# Mutating an antibody Fv against Q9LSS7

Target, UniProt Q9LSS7: MGNTSDDDKILSYEDVVLRRSDLDILNGPIFLNDRVIEFYLSFLSTVHSSTTISLIPPSIAFWISNCPDTEYLKDFMKPLNLRDKDLLILPVNDNSNVEVAEGGLHWSLLVYYKEANTFVHHDSYMGVNRWSAKQLFKAVSPFVSNGDASYKECTDTPQQKNGYDCGVFLLATARVICEWFSSGGMKNRDELWFANVKETVPDLVNHLREEILALIKKLMSESVSK

Starting Fv, with heavy (HC) and light (LC) chains each numbered sequentially: VH: QVQLQESGPGLVKPSQTLSLTCSFSGFSLSTSGVGVGWIRQPSGKGLEWLAYIYWDDDKSYNPSLKSRLTISKDTSKNQVSLKITSVTAADTAVYFCARYPASTFDYWGQGTLVTVSS VL: DIQMTQSTSSLSASVGDRVTITCRASQGISNYLSWYQQKPGKAVKLLIYYASTLESGVPSRFSGSGSGTDYTLTISSLQQEDFATYFCQQSYSTPYTFGQGTKLEIK

The predicted pose of the binder on its target:
Amino acid sequence: MGNTSDDDKILSYEDVVLRRSDLDILNGPIFLNDRVIEFYLSFLSTVHSSTTISLIPPSIAFWISNCPDTEYLKDFMKPLNLRDKDLLILPVNDNSNVEVAEGGLHWSLLVYYKEANTFVHHDSYMGVNRWSAKQLFKAVSPFVSNGDASYKECTDTPQQKNGYDCGVFLLATARVICEWFSSGGMKNRDELWFANVKETVPDLVNHLREEILALIKKLMSESVSK
Amino acid sequence: QVQLQESGPGLVKPSQTLSLTCSFSGFSLSTSGVGVGWIRQPSGKGLEWLAYIYWDDDKSYNPSLKSRLTISKDTSKNQVSLKITSVTAADTAVYFCARYPASTFDYWGQGTLVTVSS
Amino acid sequence: DIQMTQSTSSLSASVGDRVTITCRASQGISNYLSWYQQKPGKAVKLLIYYASTLESGVPSRFSGSGSGTDYTLTISSLQQEDFATYFCQQSYSTPYTFGQGTKLEIK
Repeated sequence: MGNTSDDDKILSYEDVVLRRSDLDILNGPIFLNDRVIEFYLSFLSTVHSSTTISLIPPSIAFWISNCPDTEYLKDFMKPLNLRDKDLLILPVNDNSNVEVAEGGLHWSLLVYYKEANTFVHHDSYMGVNRWSAKQLFKAVSPFVSNGDASYKECTDTPQQKNGYDCGVFLLATARVICEWFSSGGMKNRDELWFANVKETVPDLVNHLREEILALIKKLMSESVSK
Repeated sequence: QVQLQESGPGLVKPSQTLSLTCSFSGFSLSTSGVGVGWIRQPSGKGLEWLAYIYWDDDKSYNPSLKSRLTISKDTSKNQVSLKITSVTAADTAVYFCARYPASTFDYWGQGTLVTVSS
Repeated sequence: DIQMTQSTSSLSASVGDRVTITCRASQGISNYLSWYQQKPGKAVKLLIYYASTLESGVPSRFSGSGSGTDYTLTISSLQQEDFATYFCQQSYSTPYTFGQGTKLEIK
């Protein structure tokens, strides 16, 4: 029997339940977990509420990458209606093989933009998730295109300065891309959101943990007053 | 192609300030998401990280030396400088600069020997 | 500070041998571990980062493994040019620290 009294629920937001330990994660210089990442992606989904944007939860992206049955994958993907989306935000994780000894957890971001018919991978640690991102690209591509989507590794992606902020870079990059899309999107196929990401993400990551913490506290206060 | 080269005084007297310059080509600190760091190696000993500076002027110093270290950049010249104040014989080492993406040193200079002697 | 320990300071081997060099961190570093090769008179060379990712241009006989606190560099079939000193480095948090080095010598 687990010790649930040490990890009280503090907020239900959309389909995400946050706990006390999630606040501690945001305050510390440690990895963001799946719950914080899913929470903030869900928040971005409400801020950029559009039928043409989809921010995929980490658990869903992980499952898509690791589904062994192609027929079951087709049935799973159908209700997601991804072909109708103009922008997809997909978190990438390097922990795709549970048979190997325990290792670090690295987050990166795969983005599909329909107007360019291109998947772009953003990795804040020297492209270490390239293999995992390509697997996710291969799994998703048939459901958003006729199998002819391009894959691009963005070499100008801002690089993390420590071993634990990869999740913060993921979220900052996703936010900048959503803002870019909501402001009108593509001006040039070679430019996309790359300049915006390069210019904005480095400063944003210095403050994003504090912003997310403040957001959670605000939402907790609003929940109590109801 | 990424290249880095250190330059320094060769010989410095005790209590003086040691100034080092790293000149690099093949990348820029004005537009890249990387930085430059300094590492030293005393004769026959291991490597000791000293400091880094990123393109956005973010800096970090080895805490054991922090009071004596200053790192700075001149983006227009593609140079990074390190100063070490109040040097002693313990500061005698080969000094390296290296490109510093994501806390990893992917390209290194050849090193420059600095001897602290009266 | 995270201390990095390479328990073997010197290792003798012959061309063709399989060689393993170990590195231990004083706490978990979540695979943020790099391996470097140093030869006299040459620039230090990055071999492996993120515990097991081979740097571009590095021969495939080099591999890295490990997790948590325990990491290993393996050279599957030692070549003449591989006689050097090998350092590990944690890239998890400042101050970034190196192991003491393992010198690989001809037997």

All structures and binding outcomes here are computed predictions, not measurements.

## Step 1: HC G35S, LC T53S and LC E55Q

This triple mutant, altered in CDR-H1 and CDR-L2, should bind the target less avidly than the starting design. It adds a hydroxyl at HC 35, trims a methyl at LC 53 and removes a charge at LC 55. Neither design docks convincingly, so contacts cannot explain the difference. The start remains the incumbent.

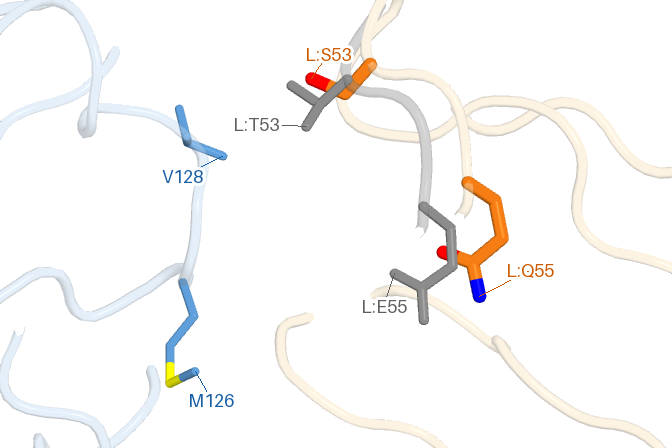
LC T53S and E55Q near target Met126 and Val128, with old side chains gray, new ones orange and target residues blue. These views use one predicted model apiece and draw its polar contacts as dashes; the text follows the consensus of the predictions, so the two can differ.

## Step 2: HC D58Y, HC S103N, LC N31Q, LC Y49V and LC S93Y

With these five mutations included, the binder is predicted to underperform the incumbent, though with some doubt. They span CDR-H2, H3, L1, L3 and the LC framework. No reliable binding mode emerges that could single out a cause, and all are dropped.

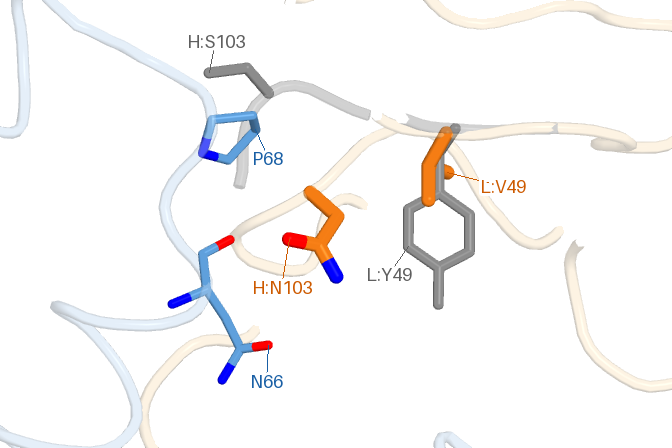
HC S103N and LC Y49V with target Asn66 and Pro68, the old binder laid onto the new pose.

## Step 3: HC V34M, LC T53S and LC E55Q

By the model's reckoning, this variant is probably a weaker binder than the incumbent. The CDR-L2 pair now accompanies a longer hydrophobic side chain in CDR-H1. The Fv's placement stays too uncertain to interpret, and nothing is kept.

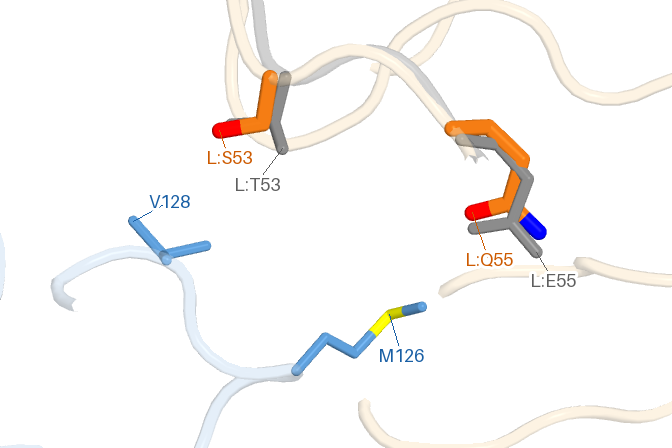
LC T53S and E55Q with target Met126 and Val128.

## Step 4: HC Y100W, LC G28R, LC S30T, LC T53S and LC E55Q

Carrying these five mutations, the binder is expected to attach far more firmly. A well-defined complex appears. HC Trp100 in CDR-H3 rests against target Lys161, and LC Thr30 in CDR-L1 meets target Leu105, where its added methyl plausibly suits the nonpolar surface. LC Ser53 grazes target Val128, while LC Arg28 and Gln55 make no lasting contact.

The CDR-L2 pair has already appeared twice without settling the complex, but no single mutation can claim the gain. All five enter the new incumbent.

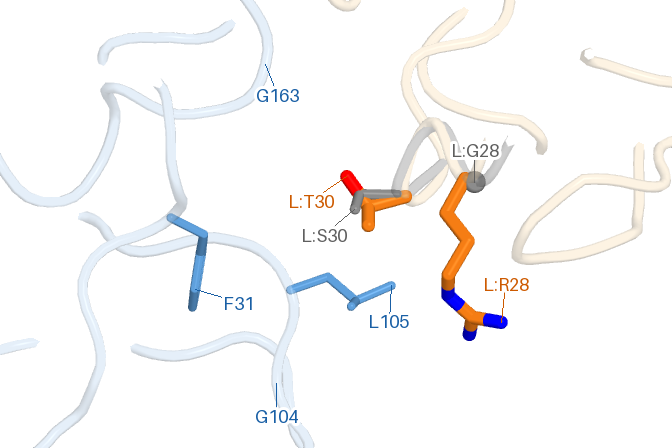
LC S30T and G28R with target Phe31, Gly104, Leu105 and Gly163.

## Step 5: HC W100Y and LC T94D

The HC W100Y, LC T94D mutant should bind less avidly than the incumbent. The smaller ring at HC 100 loses touch with target Lys161, and LC 94 in CDR-L3 has no stable partner as either residue. HC Asp56 gains a salt bridge to Lys161, but HC Tyr54 loses its hydrogen bond to the backbone of target Gln159. The losses may outweigh the new charge pair. The incumbent stands.

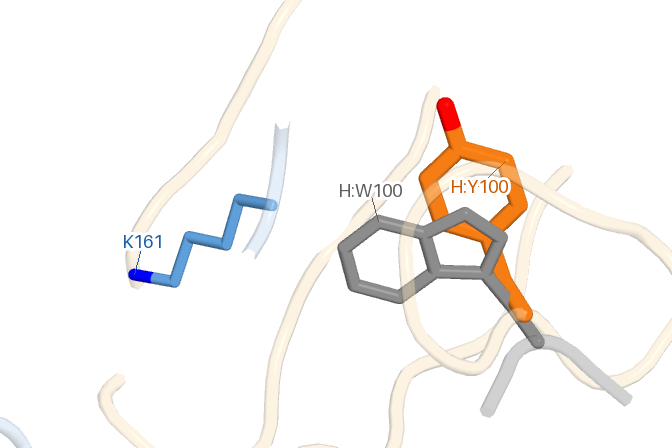
HC W100Y beside target Lys161.

## Step 6: HC W100Y and HC S103N

As long as both CDR-H3 mutations are included, the binder is predicted to underperform the incumbent. HC Tyr100 keeps the contact with target Lys161 this time, joined by HC Tyr52. Where HC Ser103 only brushes target Tyr125, Gln160 and Lys161, asparagine presses against Tyr125, Lys161 and Asn162 and bonds to the Asn162 backbone.

However, HC Thr104 loses its hydrogen bond to target Tyr125. Added contact apparently need not mean a better fit, and the pair is set aside.

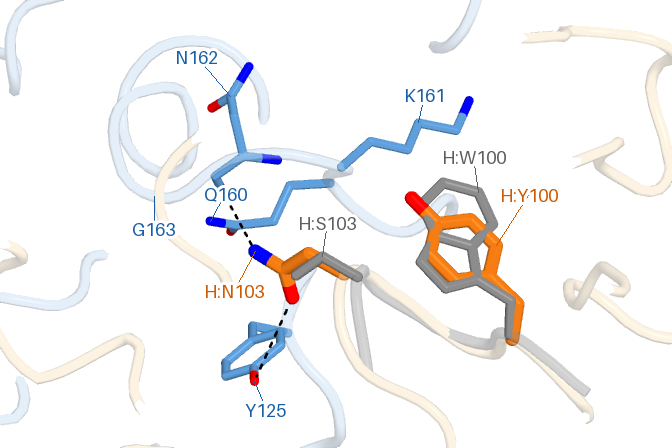
HC S103N and W100Y with target Tyr125 and Gln160 through Gly163.

## Step 7: LC Y49W

By the model's reckoning, the LC Y49W variant is a far weaker binder than the incumbent. This framework tyrosine lies against target Met126 and Val128; with tryptophan there, the Fv no longer docks reliably. The mutation is made alone, so the loss belongs to it. The larger indole may be hard to accommodate without rearranging its neighbours. Tyrosine stays.

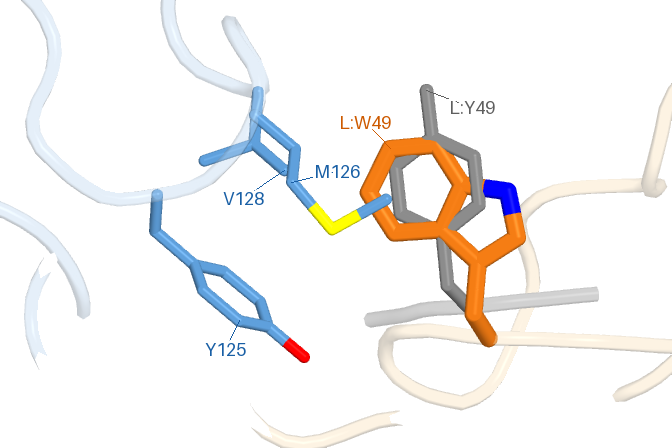
LC Y49W with target Tyr125, Met126 and Val128.

## Step 8: HC Y54W and LC S53Y

Carrying HC Y54W and LC S53Y, the binder is expected to attach much less firmly. In the incumbent, HC Tyr54 of CDR-H2 bonds to the target's Gln159 backbone and leans on Lys161, while LC Ser53 skims target Val128. Enlarging both leaves no dependable binding mode. Loss of the tyrosine hydroxyl or crowding at either site could be responsible, and neither mutation is kept.

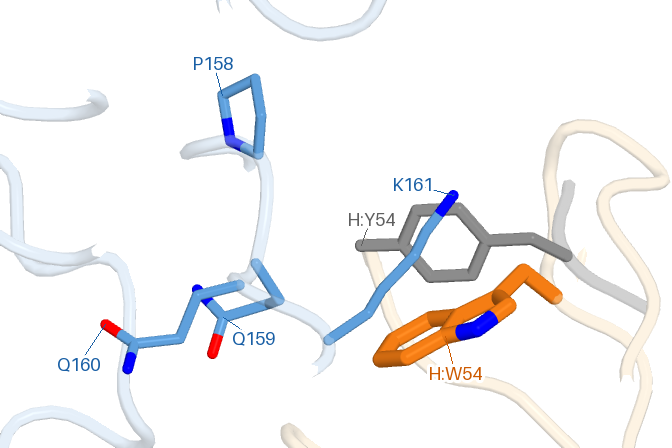
HC Y54W with target Pro158 through Lys161.

## Step 9: HC W100Y and LC N31K

The HC W100Y, LC N31K mutant should bind more avidly than the incumbent. HC Tyr100 preserves the contact with target Lys161, and HC Tyr52 and Ser103 close in on it too. HC Ser103 replaces HC Thr104 as a hydrogen-bond partner of target Tyr125. Meanwhile HC Tyr54 loses its bond to target Gln159, and LC Lys31 in CDR-L1 gives up the asparagine's contact with target Leu105.

Unlike steps 5 and 6, this variant both surrounds Lys161 more closely and keeps a CDR-H3 bond to Tyr125, which may explain the different result. It becomes the incumbent.

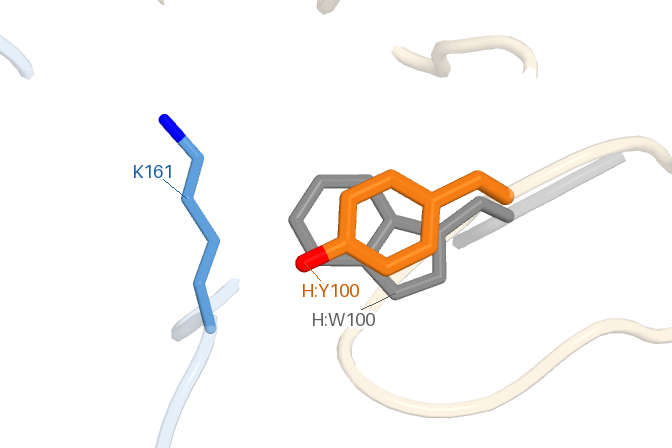
HC W100Y with target Lys161.

## Step 10: HC T104F and LC Y49W

With HC T104F and LC Y49W included, the binder is predicted to underperform the incumbent. HC 104 still meets target Met126, LC 49 still meets Met126 and Val128, and both new rings also reach Tyr125. HC Ala102 gains a backbone hydrogen bond to target Tyr125, LC Tyr92 bonds to the target's Pro29 backbone, and LC Lys31 finds target Leu105.

The likely cost is the loss of hydrogen bonds from LC Tyr50 to target Asp94 and from LC Ser91 to target Tyr125. Both mutations are discarded.

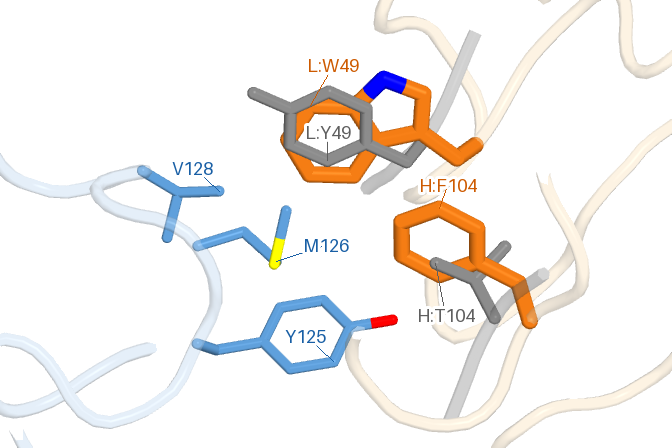
LC Y49W and HC T104F with target Tyr125, Met126 and Val128.

## Step 11: HC G33S, LC S34A and LC A51T

By the model's reckoning, this variant is a slightly stronger binder than the incumbent. In CDR-H1, where glycine has no regular partner, HC Ser33 hydrogen-bonds to target Asp156; a small hydroxyl is a natural match for a carboxylate. LC 34 and 51, in CDR-L1 and L2, stay off the target before and after.

HC Ala102 gains a backbone bond to target Tyr125 and contact with Gln159, while HC Thr31 loses its backbone bond to target Lys198. HC Ser33 is a plausible contributor, though not isolated. All three mutations carry forward.

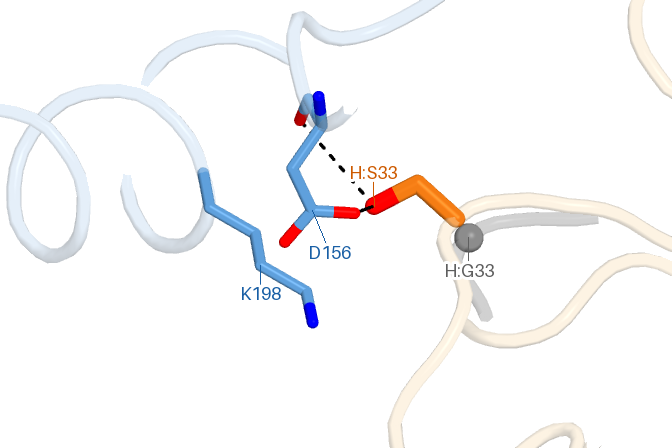
HC G33S with target Asp156 and Lys198.

## Step 12: HC Y100W and LC S93M

Carrying HC Y100W and LC S93M, the binder is expected to attach less firmly. Either ring at HC 100 meets target Lys161, and methionine in CDR-L3 only grazes target Tyr164, as serine does. CDR-H2 gains contacts with target Gln159, Lys161 and Pro202, but HC Ala102 and Ser103 lose their packing against target Met126 and Lys161, respectively. A looser CDR-H3 may be the cause. The incumbent is unchanged.

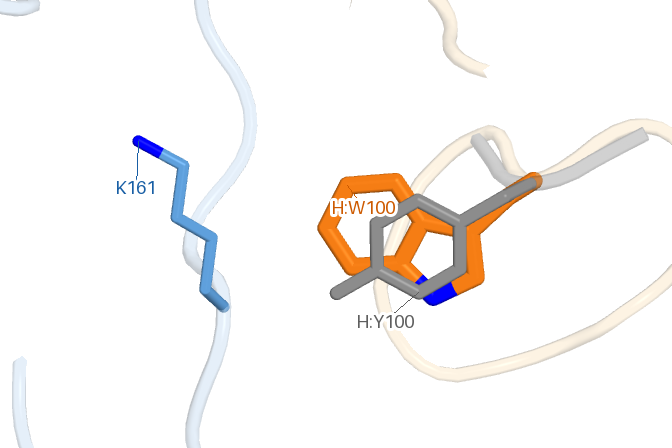
HC Y100W beside target Lys161.

## Step 13: HC W55E

The HC W55E mutant should bind slightly less avidly than the incumbent. This CDR-H2 position trades aromatic packing against target Lys198 for a salt bridge. HC Thr31 regains its bond to Lys198 and LC Thr30 meets target Glu102, but LC Tyr32 loses its hydrogen bond to target His106. The charge pair may not repay the lost packing and the cost of shedding water. Tryptophan stays.

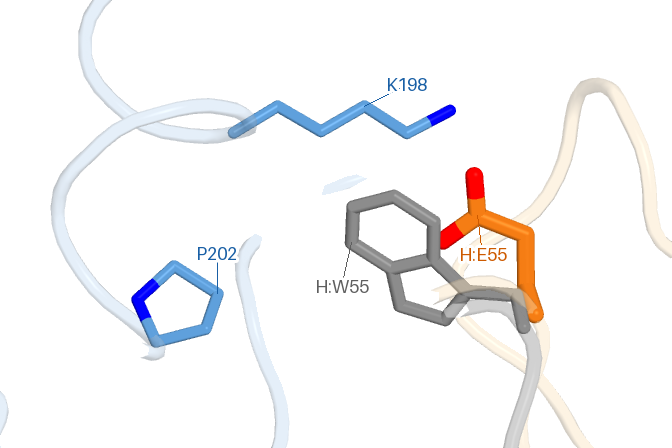
HC W55E with target Lys198 and Pro202.

## Step 14: LC K31N, LC A34S and LC T51A

With these three reversions included, the binder is predicted to track the incumbent closely. LC Lys31, which does reach target Leu105 in the current incumbent, yields to an asparagine making the same contact. LC 34 and 51 remain unengaged. These mutations seem dispensable as a group, pointing toward the HC changes as the source of the gains in steps 9 and 11. The incumbent is retained.

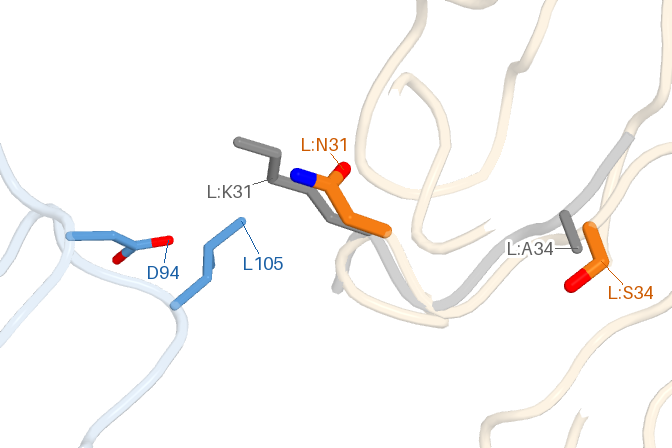
LC K31N and A34S with target Asp94 and Leu105.

## The resulting design

The best design comes from step 11 and is predicted to bind far better than the start, through a confidently modelled interface. It carries HC G33S and LC G28R, S30T, N31K, S34A, A51T, T53S and E55Q, with HC 100 back at tyrosine.

Final sequence: VH: QVQLQESGPGLVKPSQTLSLTCSFSGFSLSTSSVGVGWIRQPSGKGLEWLAYIYWDDDKSYNPSLKSRLTISKDTSKNQVSLKITSVTAADTAVYFCARYPASTFDYWGQGTLVTVSS VL: DIQMTQSTSSLSASVGDRVTITCRASQRITKYLAWYQQKPGKAVKLLIYYTSSLQSGVPSRFSGSGSGTDYTLTISSLQQEDFATYFCQQSYSTPYTFGQGTKLEIK

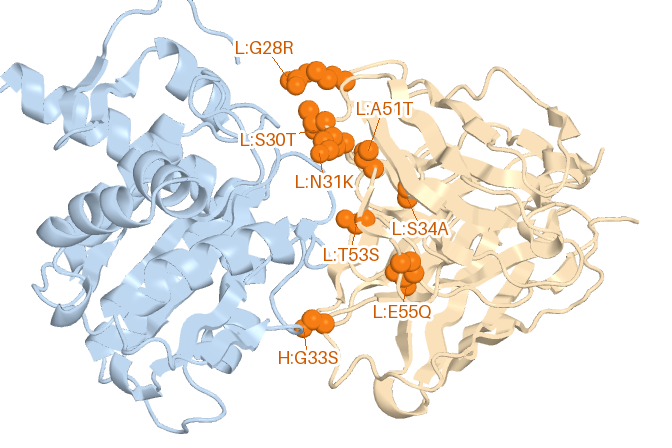
The final complex, with the target pale blue, the binder pale orange and side chains that differ from the start as orange spheres.

## What this target wants

The predictions favor aromatic rings and an acid around target Lys161: HC Tyr52, Tyr54 and Tyr100 pack against it, HC Asp58 pairs with its charge, and LC Tyr96 bonds to its backbone. The preference between tyrosine and tryptophan at HC 100 is never tested alone. Nearby, they lean toward a small hydrogen-bond donor at HC 33 for target Asp156, and tryptophan over glutamate at HC 55 for target Lys198.

Around target Tyr125, Met126 and Val128, they favor compact residues from HC Pro101 through Thr104, alongside LC Tyr49 and Tyr50. HC Ser103, the HC Ala102 backbone and LC Ser91 bond to Tyr125. LC tyrosines extend this polar network: Tyr50 to target Asp94, Tyr32 to target His106 and Gln160, and the Tyr92 backbone to target Gly163.

The clearest thing to avoid is tryptophan at LC 49. Larger side chains at HC 54, 103 and 104 and LC 53 also fare poorly, though only tested in combinations. Overall, the predictions favor preserving the fit around Tyr125 and Lys161 over adding bulk for more contact.